# A nanobody against a response regulator, side chain by side chain

The target was a response regulator: MDISNNNQKKILLVEDDDNLANVYLARLEVEGFIVRRVPNGEDALASAIEFKPDLVLLDVMMPKVSGFDVLDILRNTPETANLKIIMLTALSQDNDKARANQLGADDYLVKSQVVIADVVDRIKSQLGVND

The starting nanobody was: EVQVVESGGGLVQPGGSLRLSCAASGFSIDTDVVWLGWYRQAPGNQHERVAIIFKFDITLYPDSVKGRFTISRDNAKNTGYLQMNSLKSEDTAVYYCATSVRLGGGYGTDYWGQGTQVTVSS

Predicted starting complex, target first:
């Protein structure tokens, strides 16, 4: 019996840079994900509850409400506490990584240290979807 | 002792207004709170969240109450509020204040009040 899992996984992309967001949107949609992009931390909180993503790809460096703030709030909000959250950020300091881990991030990717294919692989790993 | 206590419930006619209060003790709603929210439960139903306020005063409402209910807080009085306007019979429920409080490192701990009854009836 061929048991296949065709469930489309939903990704919330939180990224304030429109050019970078468009690159990720295009690639993730080609990979078969349903993707919603929001440009800031406030919209990320609302969308995580409304859109009910399977995974959040979360930038840290955002004005007003940072990705650390979003991570912290989601982990302490019952309906989103178990969301898969990958930080994707320019911040590369060990203290930033430790802070994300303490707050409950599932993974931490530094934008300058990964190519988009690496990010896709990490998303698939977190969601348990194989090539 | 960390606790929250609701007040302000009662009987009101359709179209009326009520303001619920959530008095906090044992913690600061300004500095120790990840979120403070209002939930309601009618007989036979699950809890429904009707308002939530996060750090930075970010608020969310479900469509069922959006535009009619407003959550707020007064840090000086250490009290959260739910202003309920244009009340309908379907708003009849027990209303609970709930909050996630962090007094140290790690995740916050959730605290619930005992509830206050709101009845909307002609």
């Amino acid at each position: 019996m061929d048991i296949s899992n065709n469930n489309q996984k939903k990704i919330l992309l939180v990224e304030d840079d429109d050019n970078l967001a468009n690159v990720y949107l295009a690639r993730l949609e080609v990979e078969g994900f349903i993707v919603r992009r929001v440009p800031n931390g406030e919209d990320a909180l609302a969308s995580a509850i409304e859109f009910k993503p399977d995974l959040v790809l979360l930038d840290v460096m955002m004005p007003k409400v940072s990705g650390f703030d979003v991570l912290d709030i989601l982990r302490n909000t019952p309906e989103t506490a178990n969301l898969k959250i990958i930080m994707l950020t320019a911040l590369s300091q060990d203290n930033d990584k430790a802070r994300a881990n303490q707050l409950g991030a599932d993974d931490y990717l530094v934008k300058s240290q990964v190519v988009i294919a690496d990010v896709v692989d990490r998303i698939k790993s977190q969601l348990g979807v194989n090539d | 002792e960390v606790q929250v206590v609701e007040s302000g419930g009662g009987l009101v006619q359709p179209g009326g207004s009520l303001r619920l209060s959530c008095a906090a003790s044992g913690f600061s709603i300004d500095t120790d709170v990840v979120w403070l929210g209002w939930y309601r439960q009618a007989p036979g139903n699950q809890h429904e969240r009707v308002a939530i306020i996060f750090k930075f005063d970010i608020t969310l409402y479900p469509d069922s109450v959006k535009g009619r209910f407003t959550i707020s807080r007064d840090n000086a009085k250490n009290t959260g509020y739910l202003q309920m306007n244009s009340l309908k019979s379907e708003d009849t429920a027990v209303y609970y204040c709930a909050t996630s409080v962090r007094l140290g490192g790690g995740y916050g701990t959730d605290y619930w009040g005992q509830g206050t009854q709101v009845t909307v009836s002609s």

All structures and effects on binding described here are a prediction model's estimates, not measurements.

## CDR2 and the target's helices

The first design carried p.Ile58Arg (numbering is sequential along each chain), replacing a CDR2 isoleucine that rested against target Glu42, Leu45 and Val65. Relative to the parent, meaning the best design so far, it was predicted to disfavor complex formation. No reliable pose emerged, but a long, charged side chain may have suited the two nonpolar neighbors poorly.

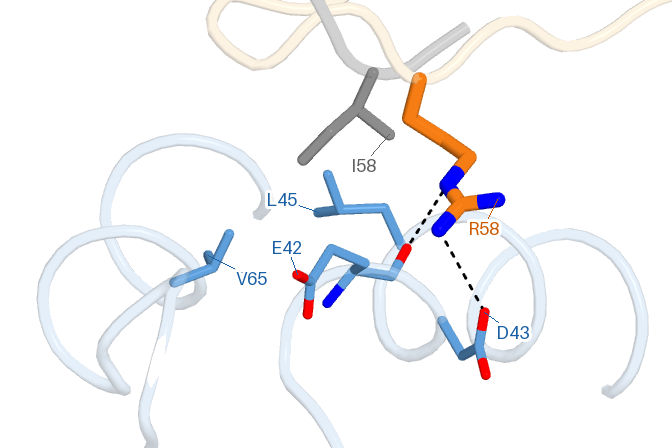
The p.Ile58Arg site, with the old side chain in gray, the new one in orange, and target Glu42, Asp43, Leu45 and Val65 in blue. The close-ups each come from a single predicted structure, whose polar contacts are dashed; the text goes by what most predictions agree on, which may be fewer bonds.

Next, p.Leu60Val shortened a residue that touched target Ala46. The binder was now expected to bind more readily, and this design became the parent. Val60 met target Ala46, Ile49 and Glu50, while binder Phe56 gained target Ile73, suggesting that the smaller side chain let CDR2 settle closer.

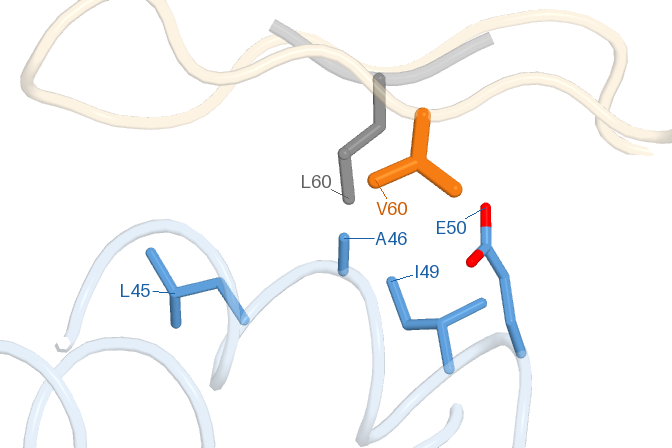
The p.Leu60Val site with target Leu45, Ala46, Ile49 and Glu50.

With p.Phe56Asn, a small amide replaced the ring lying against target Val65, Asp69 and Ile73. Predicted affinity fell steeply. The complex could not be modelled with confidence, though asparagine was probably too small and polar to cover this largely greasy patch.

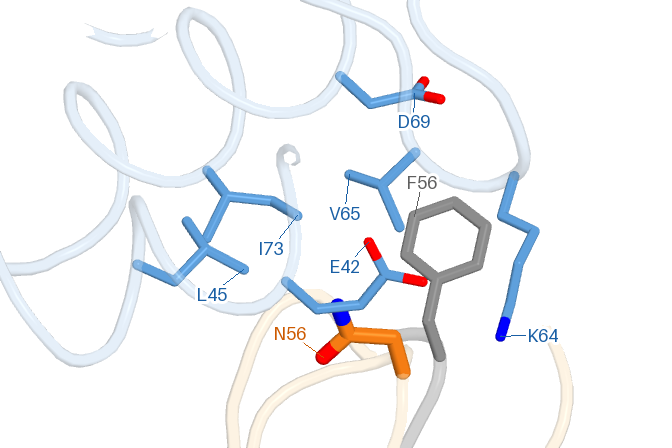
The p.Phe56Asn site with target Glu42, Leu45, Lys64, Val65, Asp69 and Ile73.

The pair p.Phe54Ser and p.Ile58Met changed a ring touching target Ile49, Ile73 and Thr77 and an isoleucine touching target Glu42 and Leu45. Together they were computed to strongly disfavor the complex. Losing the ring was a plausible cause, but the pose was uncertain and neither substitution was tested alone.

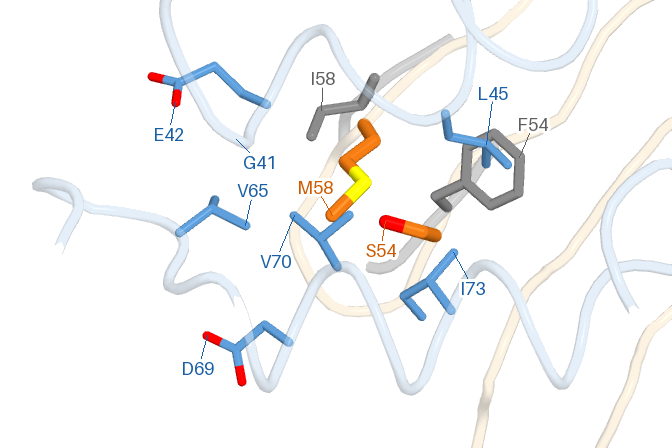
The p.Phe54Ser and p.Ile58Met sites with target Gly41, Glu42, Leu45, Val65, Asp69, Val70 and Ile73.

## The aromatic side chains of CDR1 and CDR2

Another design combined p.Trp35Glu and p.Ser100Thr. In CDR1, Trp35 had hydrogen-bonded to the backbone of target Asn76 and leaned on Thr77 and Pro78, while Ser100 in CDR3 only grazed Asn76. The binder was predicted to bind far less readily and had no dependable pose. Trading a broad ring for a charge probably hurt, although the threonine may have contributed.

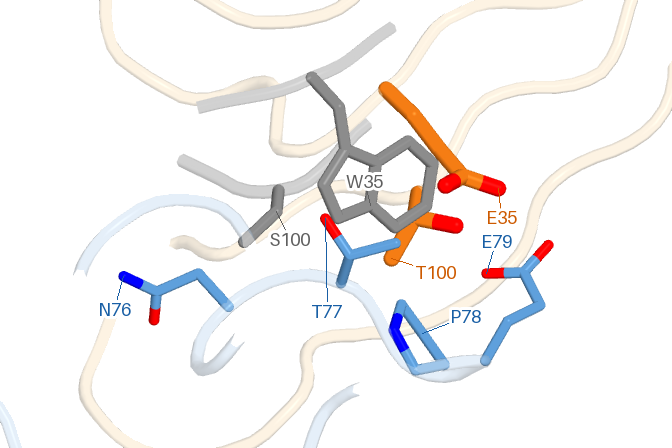
The p.Trp35Glu and p.Ser100Thr sites with target Asn76, Thr77, Pro78 and Glu79.

Through p.Phe56Trp, the ring facing target Val65, Asp69 and Ile73 grew larger. Modelled affinity rose, and the substitution was carried forward. Trp56 kept the same partners, while binder Lys55 lost contact with target Ile73. The wider indole presumably covered the patch more fully.

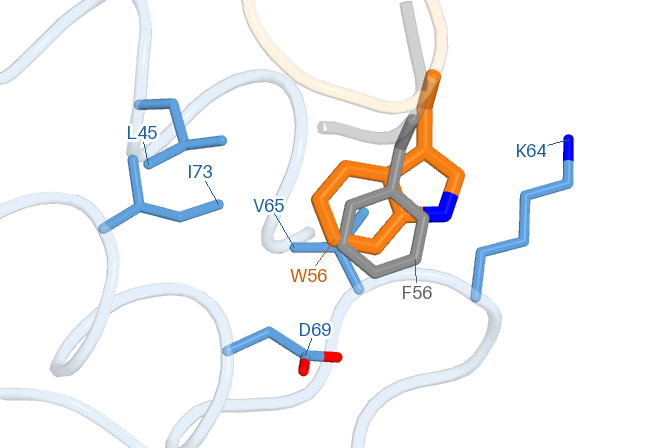
The p.Phe56Trp site with target Leu45, Lys64, Val65, Asp69 and Ile73.

Then p.Trp56Leu and p.Gly108Trp replaced both that indole, on target Val65, Asp69 and Ile73, and a CDR3 glycine whose backbone hydrogen-bonded to target Asn76. Relative to the parent, the pair was predicted to heavily disfavor complex formation. With no trustworthy pose, lost coverage at position 56 and crowding at 108 both remained possible explanations.

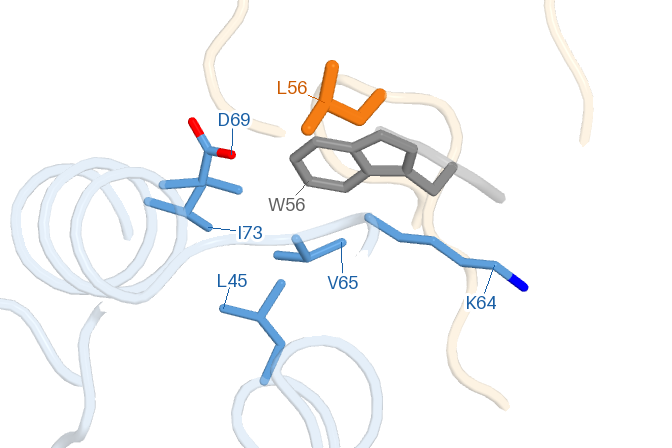
The p.Trp56Leu site with target Leu45, Lys64, Val65, Asp69 and Ile73.

The substitution p.Phe54Tyr added a hydroxyl to the ring nestled among target Leu45, Ile49 and Ile73. The binder was now expected to bind much less readily. Yet Tyr54 kept those partners and hydrogen-bonded to target Thr77, and binder Arg49 gained packing against target Glu79. The contacts did not explain the drop, though burying a hydroxyl may have cost more than its bond repaid.

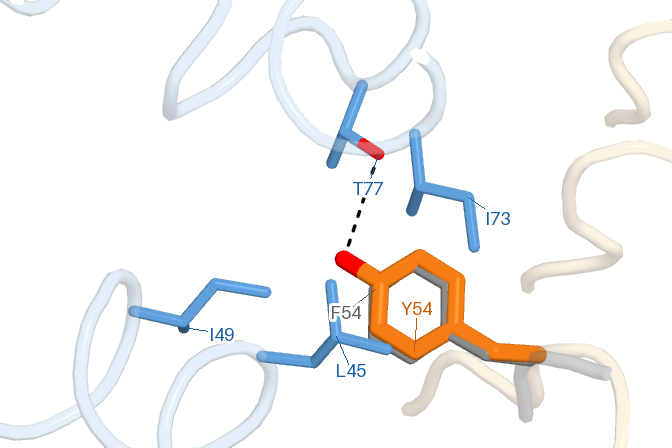
The p.Phe54Tyr site with target Leu45, Ile49, Ile73 and Thr77.

## Around target Asp72 and Asn76

With p.Gly108Tyr, a ring was added where the binder's backbone bonded to target Asn76. Computed affinity fell. Tyr108 lay against Asn76 and hydrogen-bonded to target Asp72, and binder Arg49 again packed against target Glu79. However, the backbone bond vanished and binder Val34 lost Asn76, suggesting that the bulk disturbed a close fit.

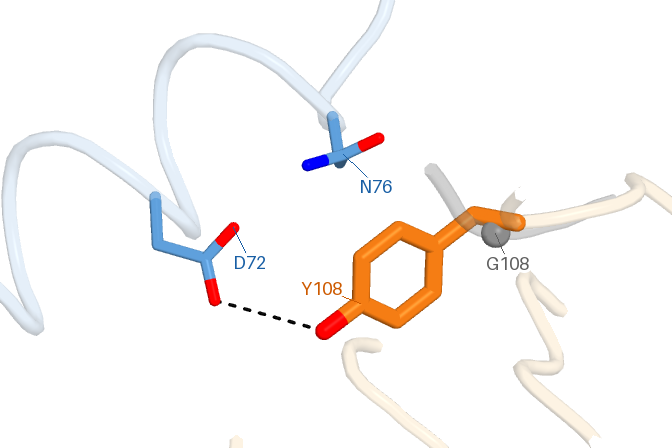
The p.Gly108Tyr site with target Asp72 and Asn76.

The same glycine, with its backbone bond to target Asn76, was changed by p.Gly108Arg. Compared with the parent, this was predicted to disfavor the complex. Arg108 touched and hydrogen-bonded to Asn76, and binder Trp56 reached target Leu45, but a bond from a flexible side chain was apparently a poor exchange for the backbone's.

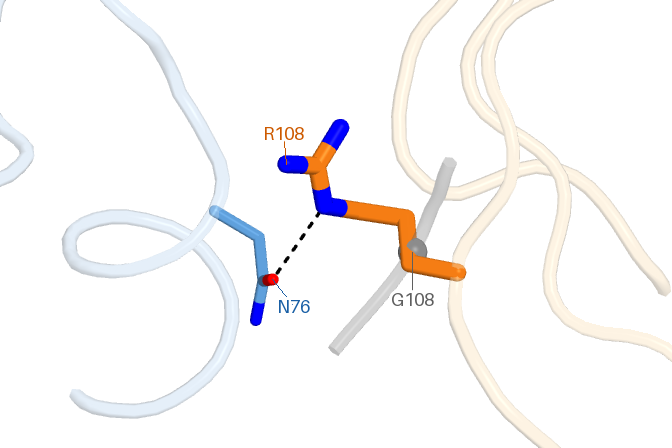
The p.Gly108Arg site with target Asn76.

Next came p.Val34Met with p.Tyr107Lys. In CDR1, Val34 had contacted target Ile73 and Asn76, while Tyr107 in CDR3 merely brushed target Arg75, Asn76 and Leu103. The binder was modelled to bind more readily, and both substitutions entered the parent. Met34 kept valine's partners and added target Asp72, Lys107 only skimmed Asn76, and binder Trp56 gained target Leu45. Methionine's reach may have helped, but the two effects could not be separated.

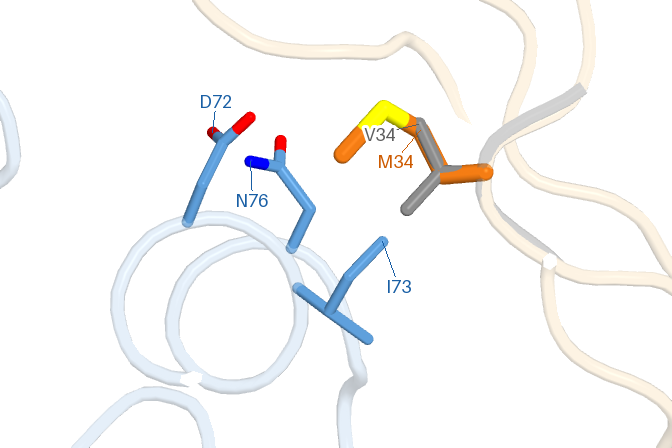
The p.Val34Met site with target Asp72, Ile73 and Asn76.

## From target Val65 to Pro78

Through p.Trp56Ile, a branched aliphatic group replaced the indole that now spanned target Leu45, Lys64, Val65, Asp69 and Ile73. Predicted affinity dropped sharply. Ile56 no longer reached Lys64 or Asp69, and a new salt bridge from binder Lys55 to target Asp72 did not compensate. This patch seemed to need breadth as well as hydrophobicity.

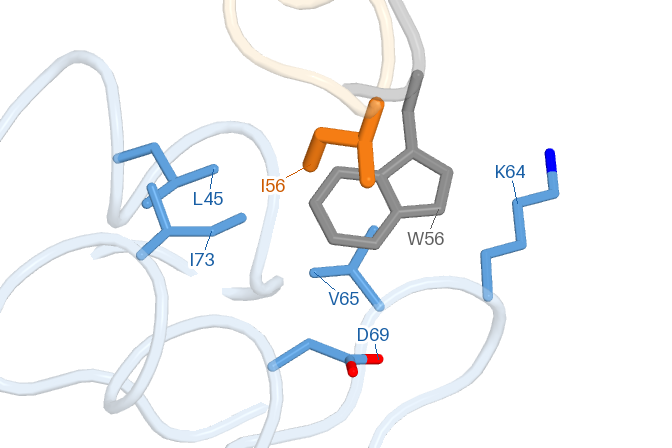
The p.Trp56Ile site with target Leu45, Lys64, Val65, Asp69 and Ile73.

The pair p.Trp35Ser and p.Lys107Arg altered the ring on target Asn76, Thr77 and Pro78 and the lysine that skimmed Asn76. In the model, they strongly disfavored complex formation. Ser35 hydrogen-bonded to Thr77 and the Asn76 backbone but lost Pro78. Arg107 bonded to target Ala81 and Asn82 but sat near the like charge of target Arg75, and binder Trp56 lost target Leu45 and Lys64. Reduced packing, repulsion or both may have outweighed the added bonds.

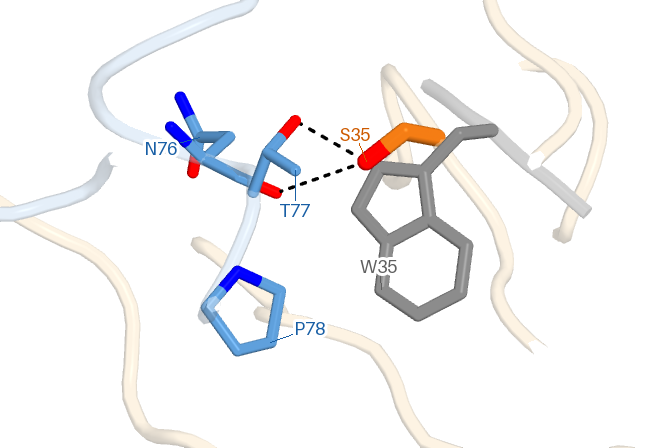
The p.Trp35Ser site with target Asn76, Thr77 and Pro78.

With p.Gly108Leu, the glycine bonded to target Asn76 gave way to a nonpolar residue. The binder was expected to bind far less readily. Leu108 touched Asn76 without the backbone bond, binder Met34 lost target Asp72 and Asn76, and binder Phe54 lost target Thr77. As with tyrosine and arginine, the side chain probably prevented the backbone's close approach.

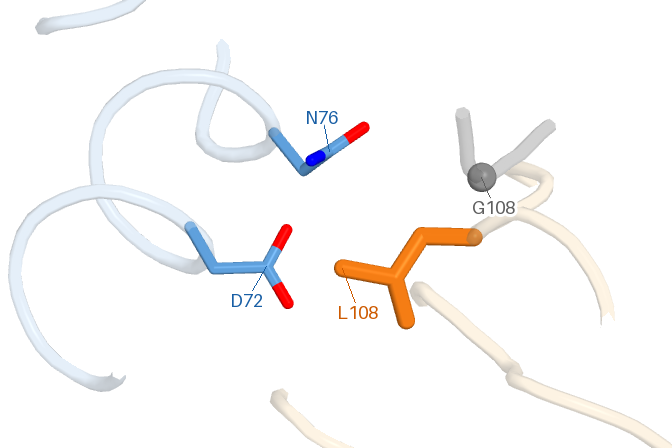
The p.Gly108Leu site with target Asp72 and Asn76.

## The rim of the interface and CDR3

The substitution p.Asp110Glu lengthened a CDR3 acid in faint contact with target Asn76 and Pro78. Computed affinity held about steady, and the parent was retained. Glu110 only grazed Pro78, consistent with a peripheral position that tolerated a conservative change.

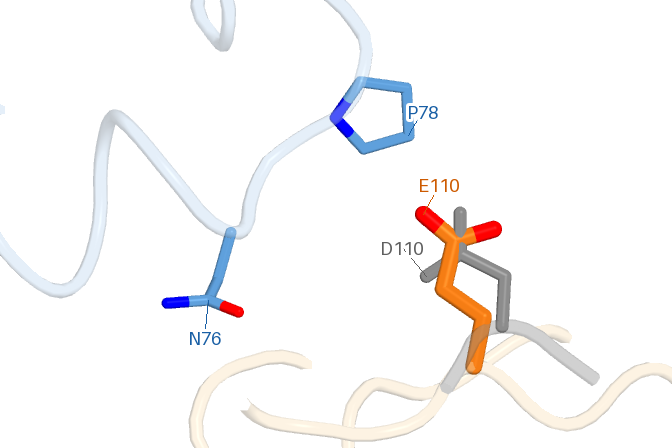
The p.Asp110Glu site with target Asn76 and Pro78.

In CDR2, p.Tyr61Phe removed the hydroxyl from a ring that scarcely reached target Glu50. It was predicted to leave complex formation essentially unaffected and was not kept. Phe61 made no consistent target contact, so the hydroxyl had probably contributed little.

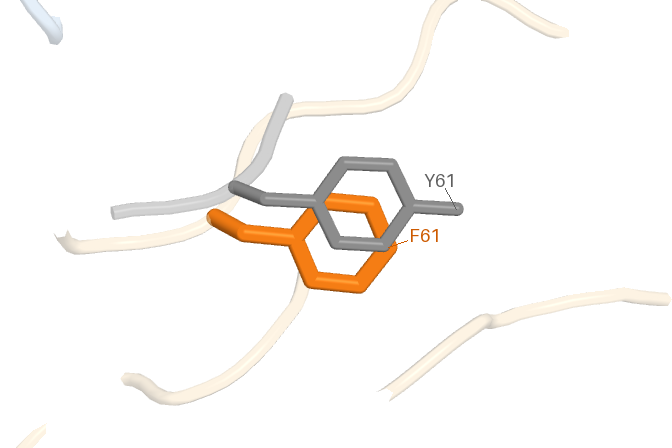
The p.Tyr61Phe site, with no target residue near enough to draw.

Then p.Ser100Asp put an acid in place of the CDR3 serine that lightly touched target Asn76. The binder was now modelled to bind much less readily. Asp100 itself still barely met Asn76, but binder Met34 lost target Asp72 and Asn76. The charge may have unsettled the neighboring binder loops, an indirect way to damage an interface.

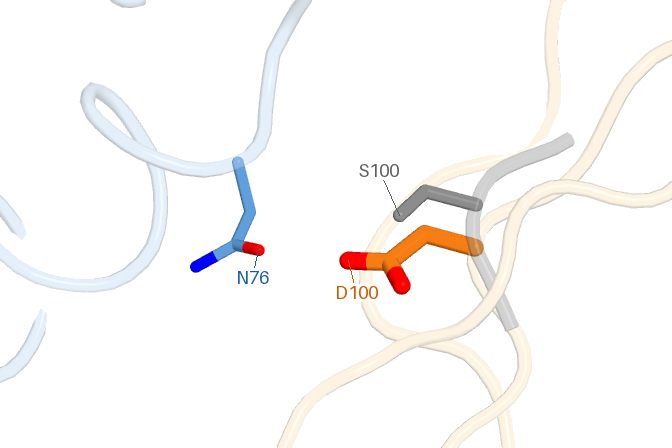
The p.Ser100Asp site with target Asn76.

Together, p.Trp35Met and p.Arg102Gln replaced the indole on target Asn76, Thr77 and Pro78 and the CDR3 arginine salt-bridged to target Asp72. Predicted affinity fell a long way. Met35 retained Thr77 and Pro78 but lost the hydrogen bond, and Gln102 only brushed Asp72 and Asn76. Either loss could have been responsible, despite a new bond from binder Ser100 to the Asn76 backbone.

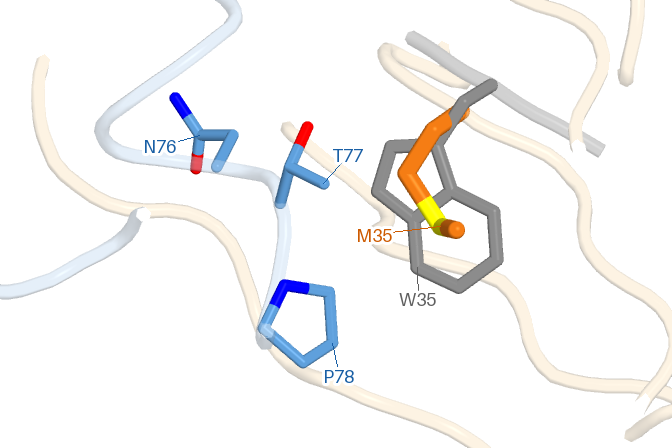
The p.Trp35Met site with target Asn76, Thr77 and Pro78.

## The interface as a whole

The best design carried p.Val34Met, p.Phe56Trp, p.Leu60Val and p.Tyr107Lys, and in the predictions it ranked far above the start, with a confidently modelled interface.

Its sequence was: EVQVVESGGGLVQPGGSLRLSCAASGFSIDTDVMWLGWYRQAPGNQHERVAIIFKWDITVYPDSVKGRFTISRDNAKNTGYLQMNSLKSEDTAVYYCATSVRLGGGKGTDYWGQGTQVTVSS

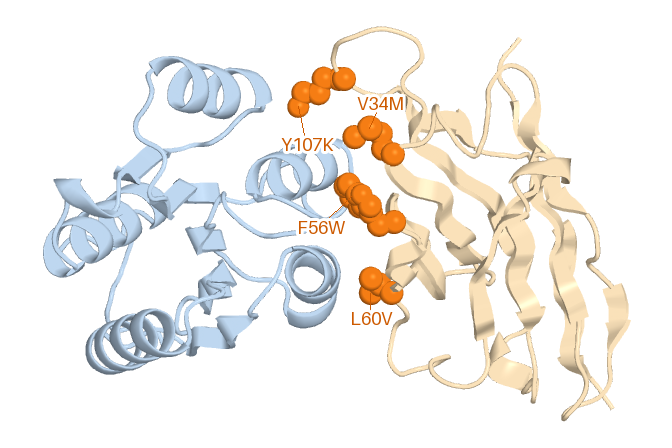
The final complex, with the target in pale blue, the binder in pale orange and side chains that differ from the start as orange spheres.

Against this target, the predictions favored a hydrophobic CDR2. Binder position 56 did best with a broad aromatic over target Val65, Asp69 and Ile73, and position 54 with plain phenylalanine among target Leu45, Ile49 and Ile73. Isoleucine suited 58, and compact valine suited 60. In CDR1, the preferred residues were Trp35, which combined packing on target Pro78 with a bond to the Asn76 backbone, and Met34, tested only alongside Lys107.

In CDR3, Gly108 let the binder's backbone bond to target Asn76. Salt bridges completed the modelled interface, joining binder Arg49, Lys66 and Arg102 to target Glu79, Glu50 and Asp72 respectively, though none was tested in isolation.

The predictions tolerated conservative changes at binder positions 61 and 110. They argued against shrinking the aromatics at 35, 54 and 56, adding a hydroxyl at 54, placing arginine at 58 or aspartate at 100, and putting a bulky side chain at 108, even one that offered a new hydrogen bond.